# Fitting a nanobody to a bacterial cupin

The nanobody covers a surface of loops and strands on a bacterial cupin type-2 domain-containing protein, where aromatic and acidic side chains lie close together.

Target sequence: MTNSLIRNLFQLIPSSLPHEVFETLAETSTIKIERIISKGHHSPENFWYDQEQTEWVLLLKGQAHLEFEQGIIELNPGDYLTIAAHQKHRVAWTTPEQETLWLVVFYDEGYQLKAGQI

Starting nanobody: QVQLQESGGGLVQPGGSLRLSCAASGFTSSSYQMSWVRQAPGEGREWVSSINSKGDYTWYADSVKGRFTIARDNVKNTLYLLMDSLKSDDTAVYYCAKNDRGFTIDGFGYWGQGTQVTVSS

A model of the two together, with the target as the first chain:
Amino acid sequence: MTNSLIRNLFQLIPSSLPHEVFETLAETSTIKIERIISKGHHSPENFWYDQEQTEWVLLLKGQAHLEFEQGIIELNPGDYLTIAAHQKHRVAWTTPEQETLWLVVFYDEGYQLKAGQI
Amino acid sequence: QVQLQESGGGLVQPGGSLRLSCAASGFTSSSYQMSWVRQAPGEGREWVSSINSKGDYTWYADSVKGRFTIARDNVKNTLYLLMDSLKSDDTAVYYCAKNDRGFTIDGFGYWGQGTQVTVSS
Repeated sequence: MTNSLIRNLFQLIPSSLPHEVFETLAETSTIKIERIISKGHHSPENFWYDQEQTEWVLLLKGQAHLEFEQGIIELNPGDYLTIAAHQKHRVAWTTPEQETLWLVVFYDEGYQLKAGQI
Repeated sequence: QVQLQESGGGLVQPGGSLRLSCAASGFTSSSYQMSWVRQAPGEGREWVSSINSKGDYTWYADSVKGRFTIARDNVKNTLYLLMDSLKSDDTAVYYCAKNDRGFTIDGFGYWGQGTQVTVSS
């Protein structure tokens, strides 16, 4: 009937972004998948995240700088990384020249397969 | 069902002190970083302070560092902001927020009407 089975992360981007936009794409009790849209937004000075879940981050469009205690890294489209639980981080910068699209997966560390276990 | 209820605001003179409280319900606050955010009339939201889930690491905006102290009581599920040496620039509605996503304060959750702090002579 409709094309509701297919959604596109590059579509339905608001024309005005006075604030970051967050969209939950999928969620269970242990996993959350989000699209985040930024344009020049960044973490406040001195602010750090210290979160309980592991965060897998993919930059799809735009450009950003993530800051960790040991330094700043630049993200370009196609770059991804995993931020461990409690690893302090912040967004130092996102480009104001265009939208930055993030795909983020928050998840708990599993215990199903570890060294010395089945 | 997540609810955050701020209290403890009021009118104080410059140099005075206040203690704000935030009662949390509908979630286990000890599993989350928590923050205070304020909004002065006609201004955008300003991050004030954050505390990690265990309460052993704290962060402050430069505008309040040395004057404000964030604390939490995980048994009571309550967040606090101890404000000393208050200035007129601290006049704002103060909100508490649950930090569980995002890269800016826009990803913080905060609920209710907040609590008004007014610093005037």

All structures and binding outcomes here are computed predictions, with no experiment behind them. Numbering is sequential along each chain. Each variant is built from and compared with the reference, the best design so far.

## R101H

Problem: How does R101H in CDR3 affect the favourability of binding?

Solution: Predicted favourability rises, making this the reference. Binder Arg101 forms a salt bridge with target Glu34 but sits near target Lys32. Histidine hydrogen-bonds to Glu34 and adds packing against target Phe22, probably also easing charge repulsion.

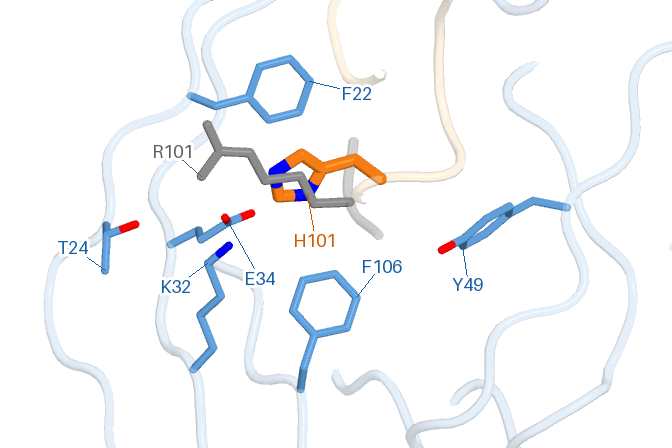
R101H (old side chain gray, new orange) appears with target residues in blue, including Phe22, Lys32 and Glu34. These views use one predicted model apiece and draw its polar contacts as dashes; a bond that most other predictions lack is treated as absent in the text.

## Y57K and N99P

Problem: Do Y57K in CDR2 and N99P in CDR3 help or hinder?

Solution: They hinder predicted binding. Lysine gives up tyrosine's packing against target Lys88. Proline rests against target Tyr49 without asparagine's backbone hydrogen bond to it, and binder Asn52 loses hold of target Asp50.

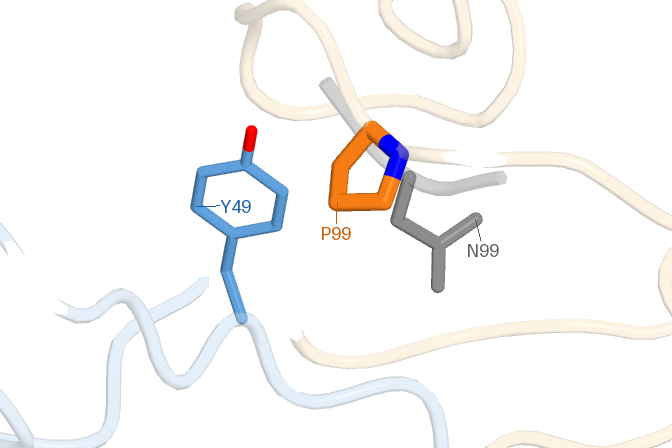
N99P appears beside target Tyr49.

## F103Q, D106I and F108M

Problem: Does this CDR3 variant outperform the reference?

Solution: No, it is predicted to bind far worse. In the reference, binder Phe103 nestles among target Ile36, Glu55, His89, Val91 and Trp102. Binder Asp106 hydrogen-bonds to target His19 and Glu20, and binder Phe108 meets target Phe47. The variant cannot be placed reliably, so its contacts are unknown.

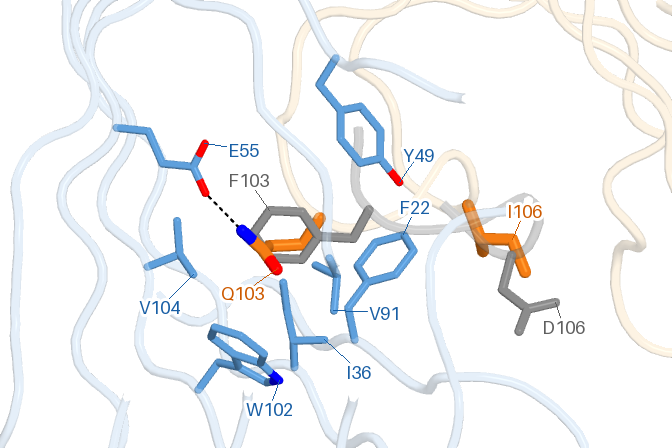
F103Q and D106I appear with target Ile36, Glu55 and Trp102.

## N52H

Problem: What does N52H in CDR2 do to binding?

Solution: Predicted favourability drops sharply. Binder Asn52 packs against and hydrogen-bonds to target Asp50. The larger histidine may not fit there, though no dependable complex emerges to confirm this.

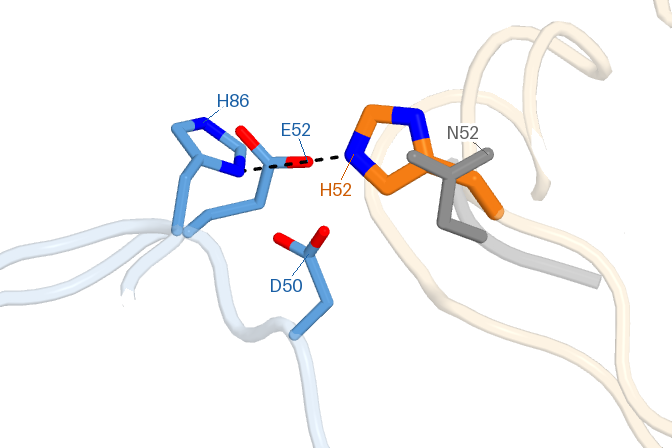
N52H appears with target Asp50, Glu52 and His86.

## S31N and W59N

Problem: What is your verdict on S31N in CDR1 with W59N in CDR2?

Solution: A hindrance to predicted binding. Binder residue 31 only grazes target Glu52 either way. Binder Trp59 lies against target Trp48 and Lys88, whereas asparagine hydrogen-bonds to the backbone of target Asn46. Lost aromatic packing plausibly outweighs the new contacts here and in CDR3.

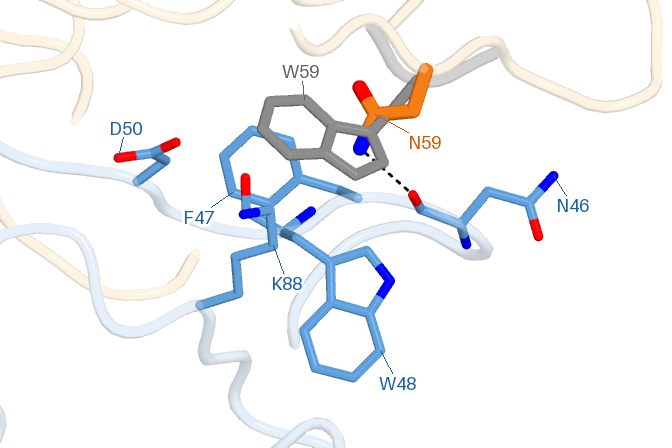
W59N appears with target Asn46, Trp48 and Lys88.

## Y57R and H101P

Problem: Does the Y57R, H101P variant beat the reference?

Solution: No, its modelled binding is weaker. Binder Arg57 trades packing on target Lys88 for a salt bridge to Asp50 and a hydrogen bond to the His86 backbone. Binder Pro101 touches target Phe106 but loses Phe22 and Glu34, perhaps because proline cannot donate a hydrogen bond.

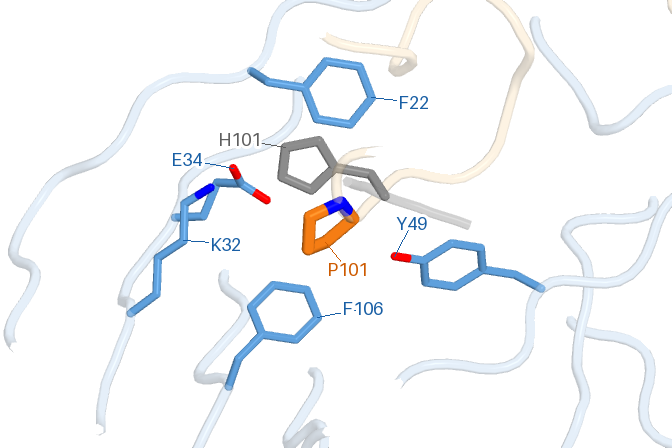
H101P appears with target Phe22, Glu34 and Phe106.

## Y57R, H101S and T104S

Problem: How does binding respond to Y57R, H101S and T104S together?

Solution: Predicted favourability is about the same, so the reference stays. Binder Arg57 again pairs with target Asp50, while binder Ser101 keeps the contacts with target Phe22 and Glu34 that proline loses. In CDR3, Ser104 still hydrogen-bonds to target Glu20 but lacks threonine's packing against Glu20, His41 and His42. Gains and losses may cancel.

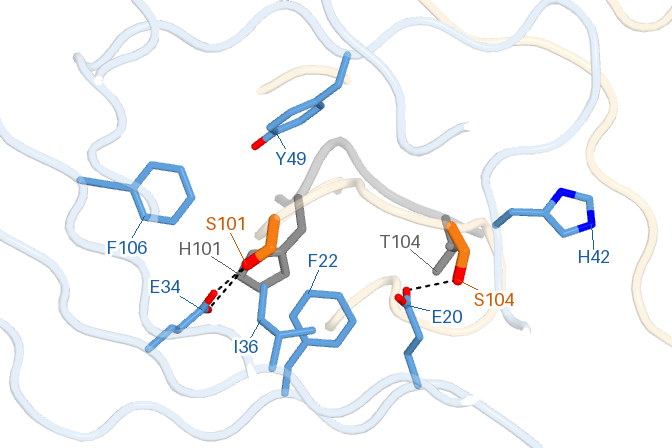
H101S and T104S appear with target Glu20, Phe22, Glu34 and His42.

## S50P

Problem: Is S50P in CDR2 a help, a hindrance or neither?

Solution: A severe hindrance to predicted binding, leaving no trustworthy placement. Binder Ser50 only brushes target Phe47, so contacts do not explain this. Proline may distort the strand supporting CDR2.

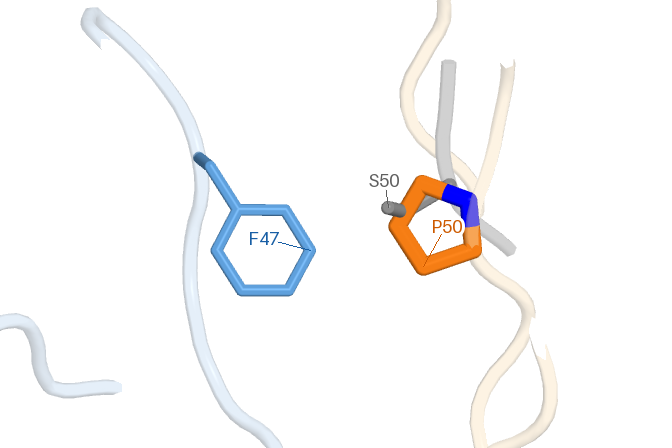
S50P appears beside target Phe47.

## S31K and F103G

Problem: Does S31K with F103G outperform the reference?

Solution: Yes, predicted binding improves, and both are carried forward. Binder Lys31, like serine, scarcely reaches target Glu52. Binder Gly103 sheds all of phenylalanine's packing but keeps its backbone hydrogen bond to target Ser43. Binder Gly102 and Thr104 gain backbone bonds to target Ser43 and Glu20, respectively. A more flexible loop may settle better, although neither substitution is tested alone.

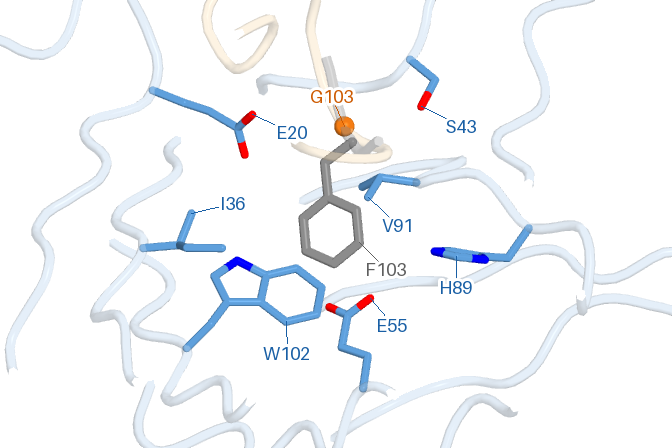
F103G appears with target Ser43, Glu55, Val91 and Trp102.

## S50Y and W59L

Problem: How do S50Y and W59L affect binding?

Solution: Predicted favourability falls steeply, and the binding geometry becomes uncertain. Tyrosine may crowd the spot where binder Ser50 skims target Phe47, while leucine may not replace binder Trp59's broad contact with target Trp48 and Lys88.

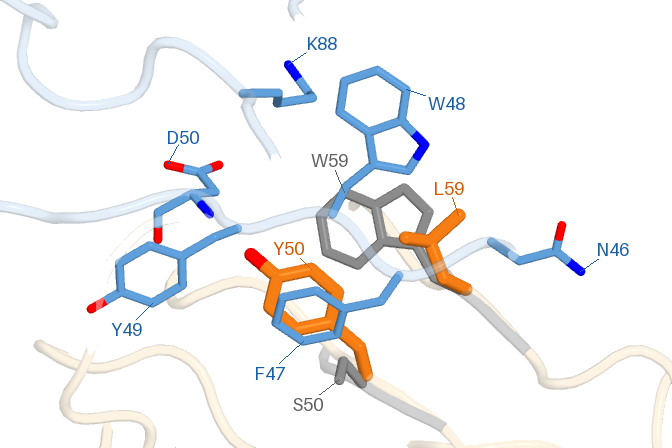
S50Y and W59L, overlaid on the reference's pose, appear with target Phe47, Trp48 and Lys88.

## Y57R, G103R and T104S

Problem: What is your verdict on Y57R, G103R and T104S?

Solution: A help to predicted binding, and this becomes the reference. Binder Arg103 keeps the backbone bond to target Ser43, adds packing against Phe22, Val91 and Trp102, and forms a salt bridge with Glu55. Binder Arg57 and Ser104 repeat their earlier contacts with target Asp50, His86 and Glu20. That pair brings no net gain alongside H101S, which points toward Arg103 without isolating it.

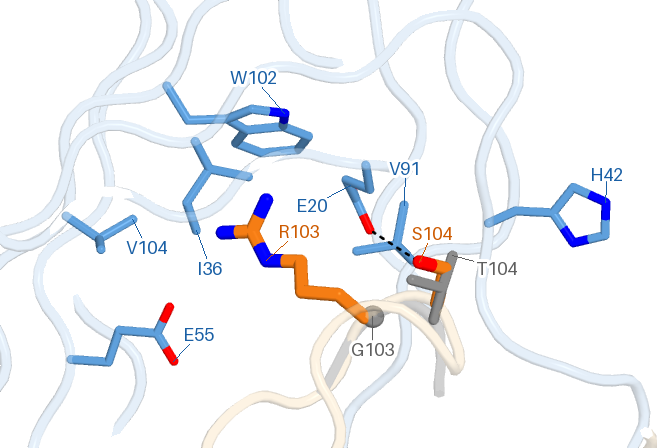
G103R and T104S appear with target Glu20, Glu55, Val91 and Trp102.

## Q33I

Problem: Does Q33I in CDR1 outperform the reference?

Solution: No, predicted binding is far weaker, with no convincing docked arrangement. Binder Gln33 hydrogen-bonds to the backbone of target Trp48 and Asp50 and leans on Tyr49. Isoleucine's nonpolar side chain cannot make those bonds, a likely cause.

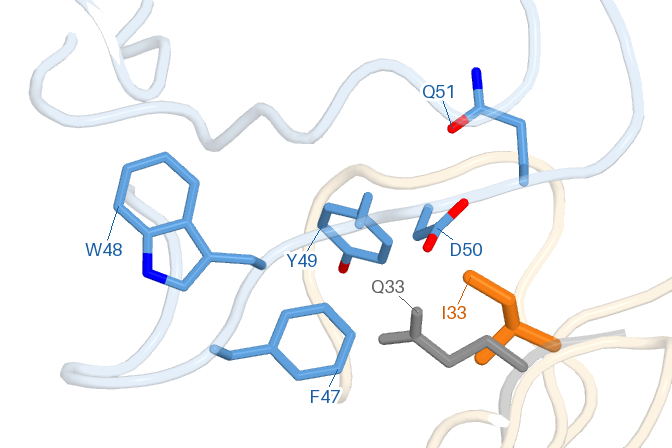
Q33I appears with target Trp48, Tyr49 and Asp50.

## T58S, N99L and D100E

Problem: What do T58S in CDR2 and N99L and D100E in CDR3 do to binding?

Solution: Predicted favourability plunges. Binder residue 58 makes no lasting contact either way. Binder residues 99 and 100 both lose backbone hydrogen bonds to target Tyr49. The leucine packs against target Phe47 and Tyr49, and the glutamate pairs with target Lys32 but approaches the like-charged Glu34. These contacts apparently cannot replace the backbone bonds.

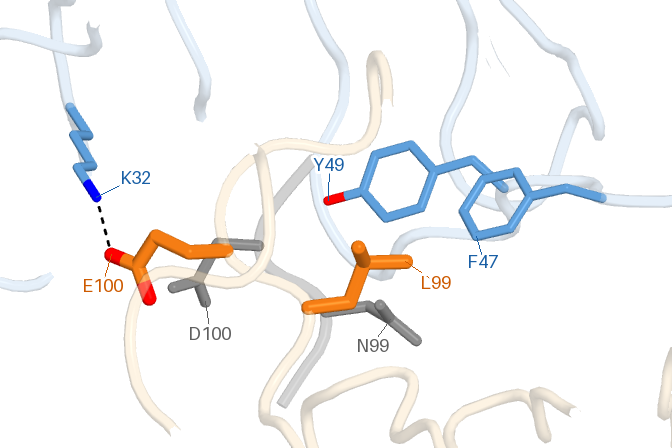
N99L and D100E appear with target Lys32, Phe47 and Tyr49.

## F108V

Problem: Does F108V help or hinder?

Solution: It hinders predicted binding. Binder Phe108 rests against target Phe47, which valine seems too short to reach. Binder Arg103 also loses its backbone bond to target Ser43.

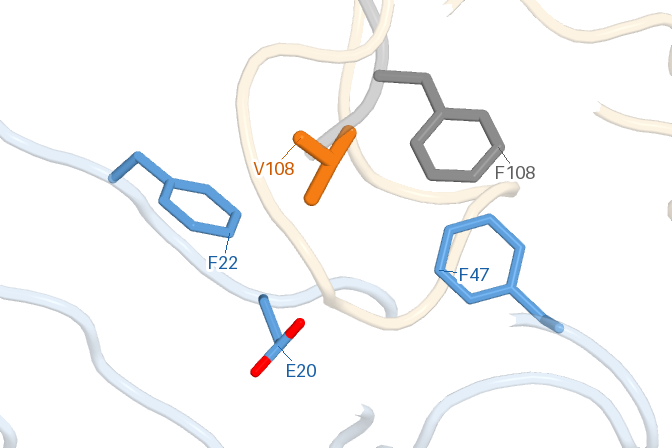
F108V appears with target Glu20, Phe22 and Phe47.

## D106F

Problem: Does D106F beat the reference?

Solution: No, it is predicted to underperform. Binder Asp106 packs against and hydrogen-bonds to target His19 and Glu20, whereas phenylalanine offers only a backbone bond to His19. Binder Phe108 also leaves target Phe47, suggesting that aspartate helps position CDR3.

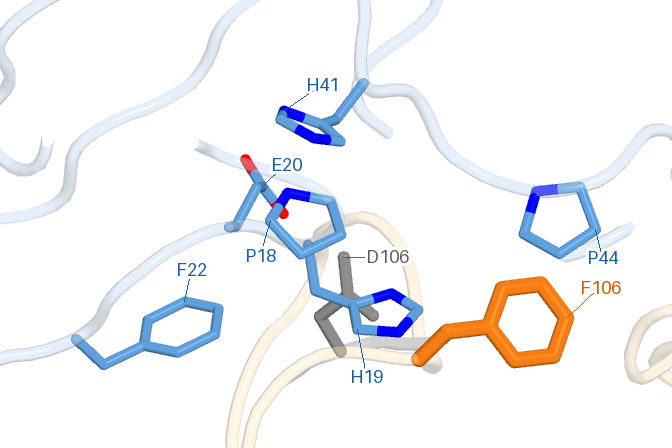
D106F appears with target Pro18, His19 and Glu20.

## H101I, R103V and D106R

Problem: How do H101I, R103V and D106R affect binding?

Solution: Predicted favourability falls greatly, and no reliable complex results. The replaced side chains bond to target Glu34, Glu55 and His19, respectively. Losing these polar links together probably unseats CDR3, but individual effects cannot be separated.

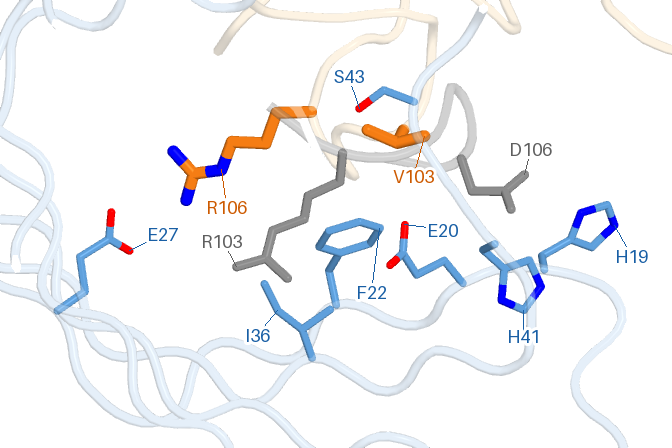
R103V and D106R, overlaid on the reference's pose, appear with target His19, Glu20 and Ser43.

## S31K, Y57R, R101H, F103R and T104S

The best design carries these substitutions relative to the start. It is predicted to bind far better, with a confidently modelled interface.

Final nanobody: QVQLQESGGGLVQPGGSLRLSCAASGFTSSKYQMSWVRQAPGEGREWVSSINSKGDRTWYADSVKGRFTIARDNVKNTLYLLMDSLKSDDTAVYYCAKNDHGRSIDGFGYWGQGTQVTVSS

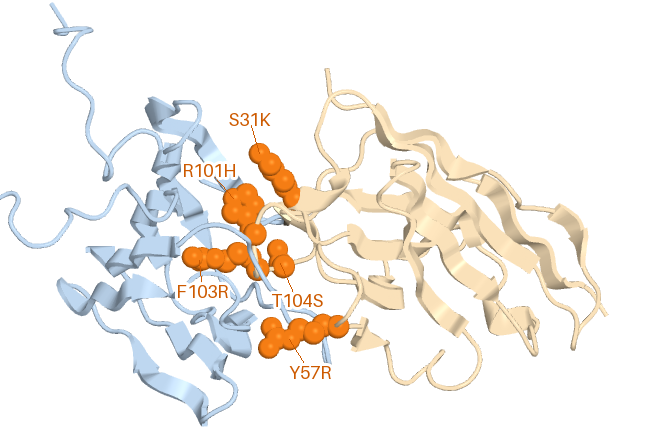
The final complex shows the target in pale blue and the binder in pale orange, with substituted side chains as orange spheres.

## What this target wants

Along the target loop from Pro44 to Asp50, the predictions favour hydrogen bonding from binder Gln33 and Asn52, aromatic packing from binder Trp59 and Phe108, and backbone bonds from binder residues 99 and 100. Framework Trp47, Tyr60 and Asp62 also touch this loop but remain untested.

In CDR3, they favour histidine, or possibly serine, at 101 to meet target Glu34 and Phe22, and aspartate at 106 to hold target His19. Binder position 103 need not be aromatic: glycine and arginine both appear in improved variants, with arginine reaching target Glu55. Binder Arg57 complements target Asp50, though its separate value is unknown, as is that of binder Lys31 and Ser104.

The predictions argue against proline at binder position 50, histidine at 52, shrinking Phe108, and hydrophobic replacements for Gln33 or Asp106. Combined substitutions also cast doubt on shrinking Trp59 or placing proline at 99 or 101.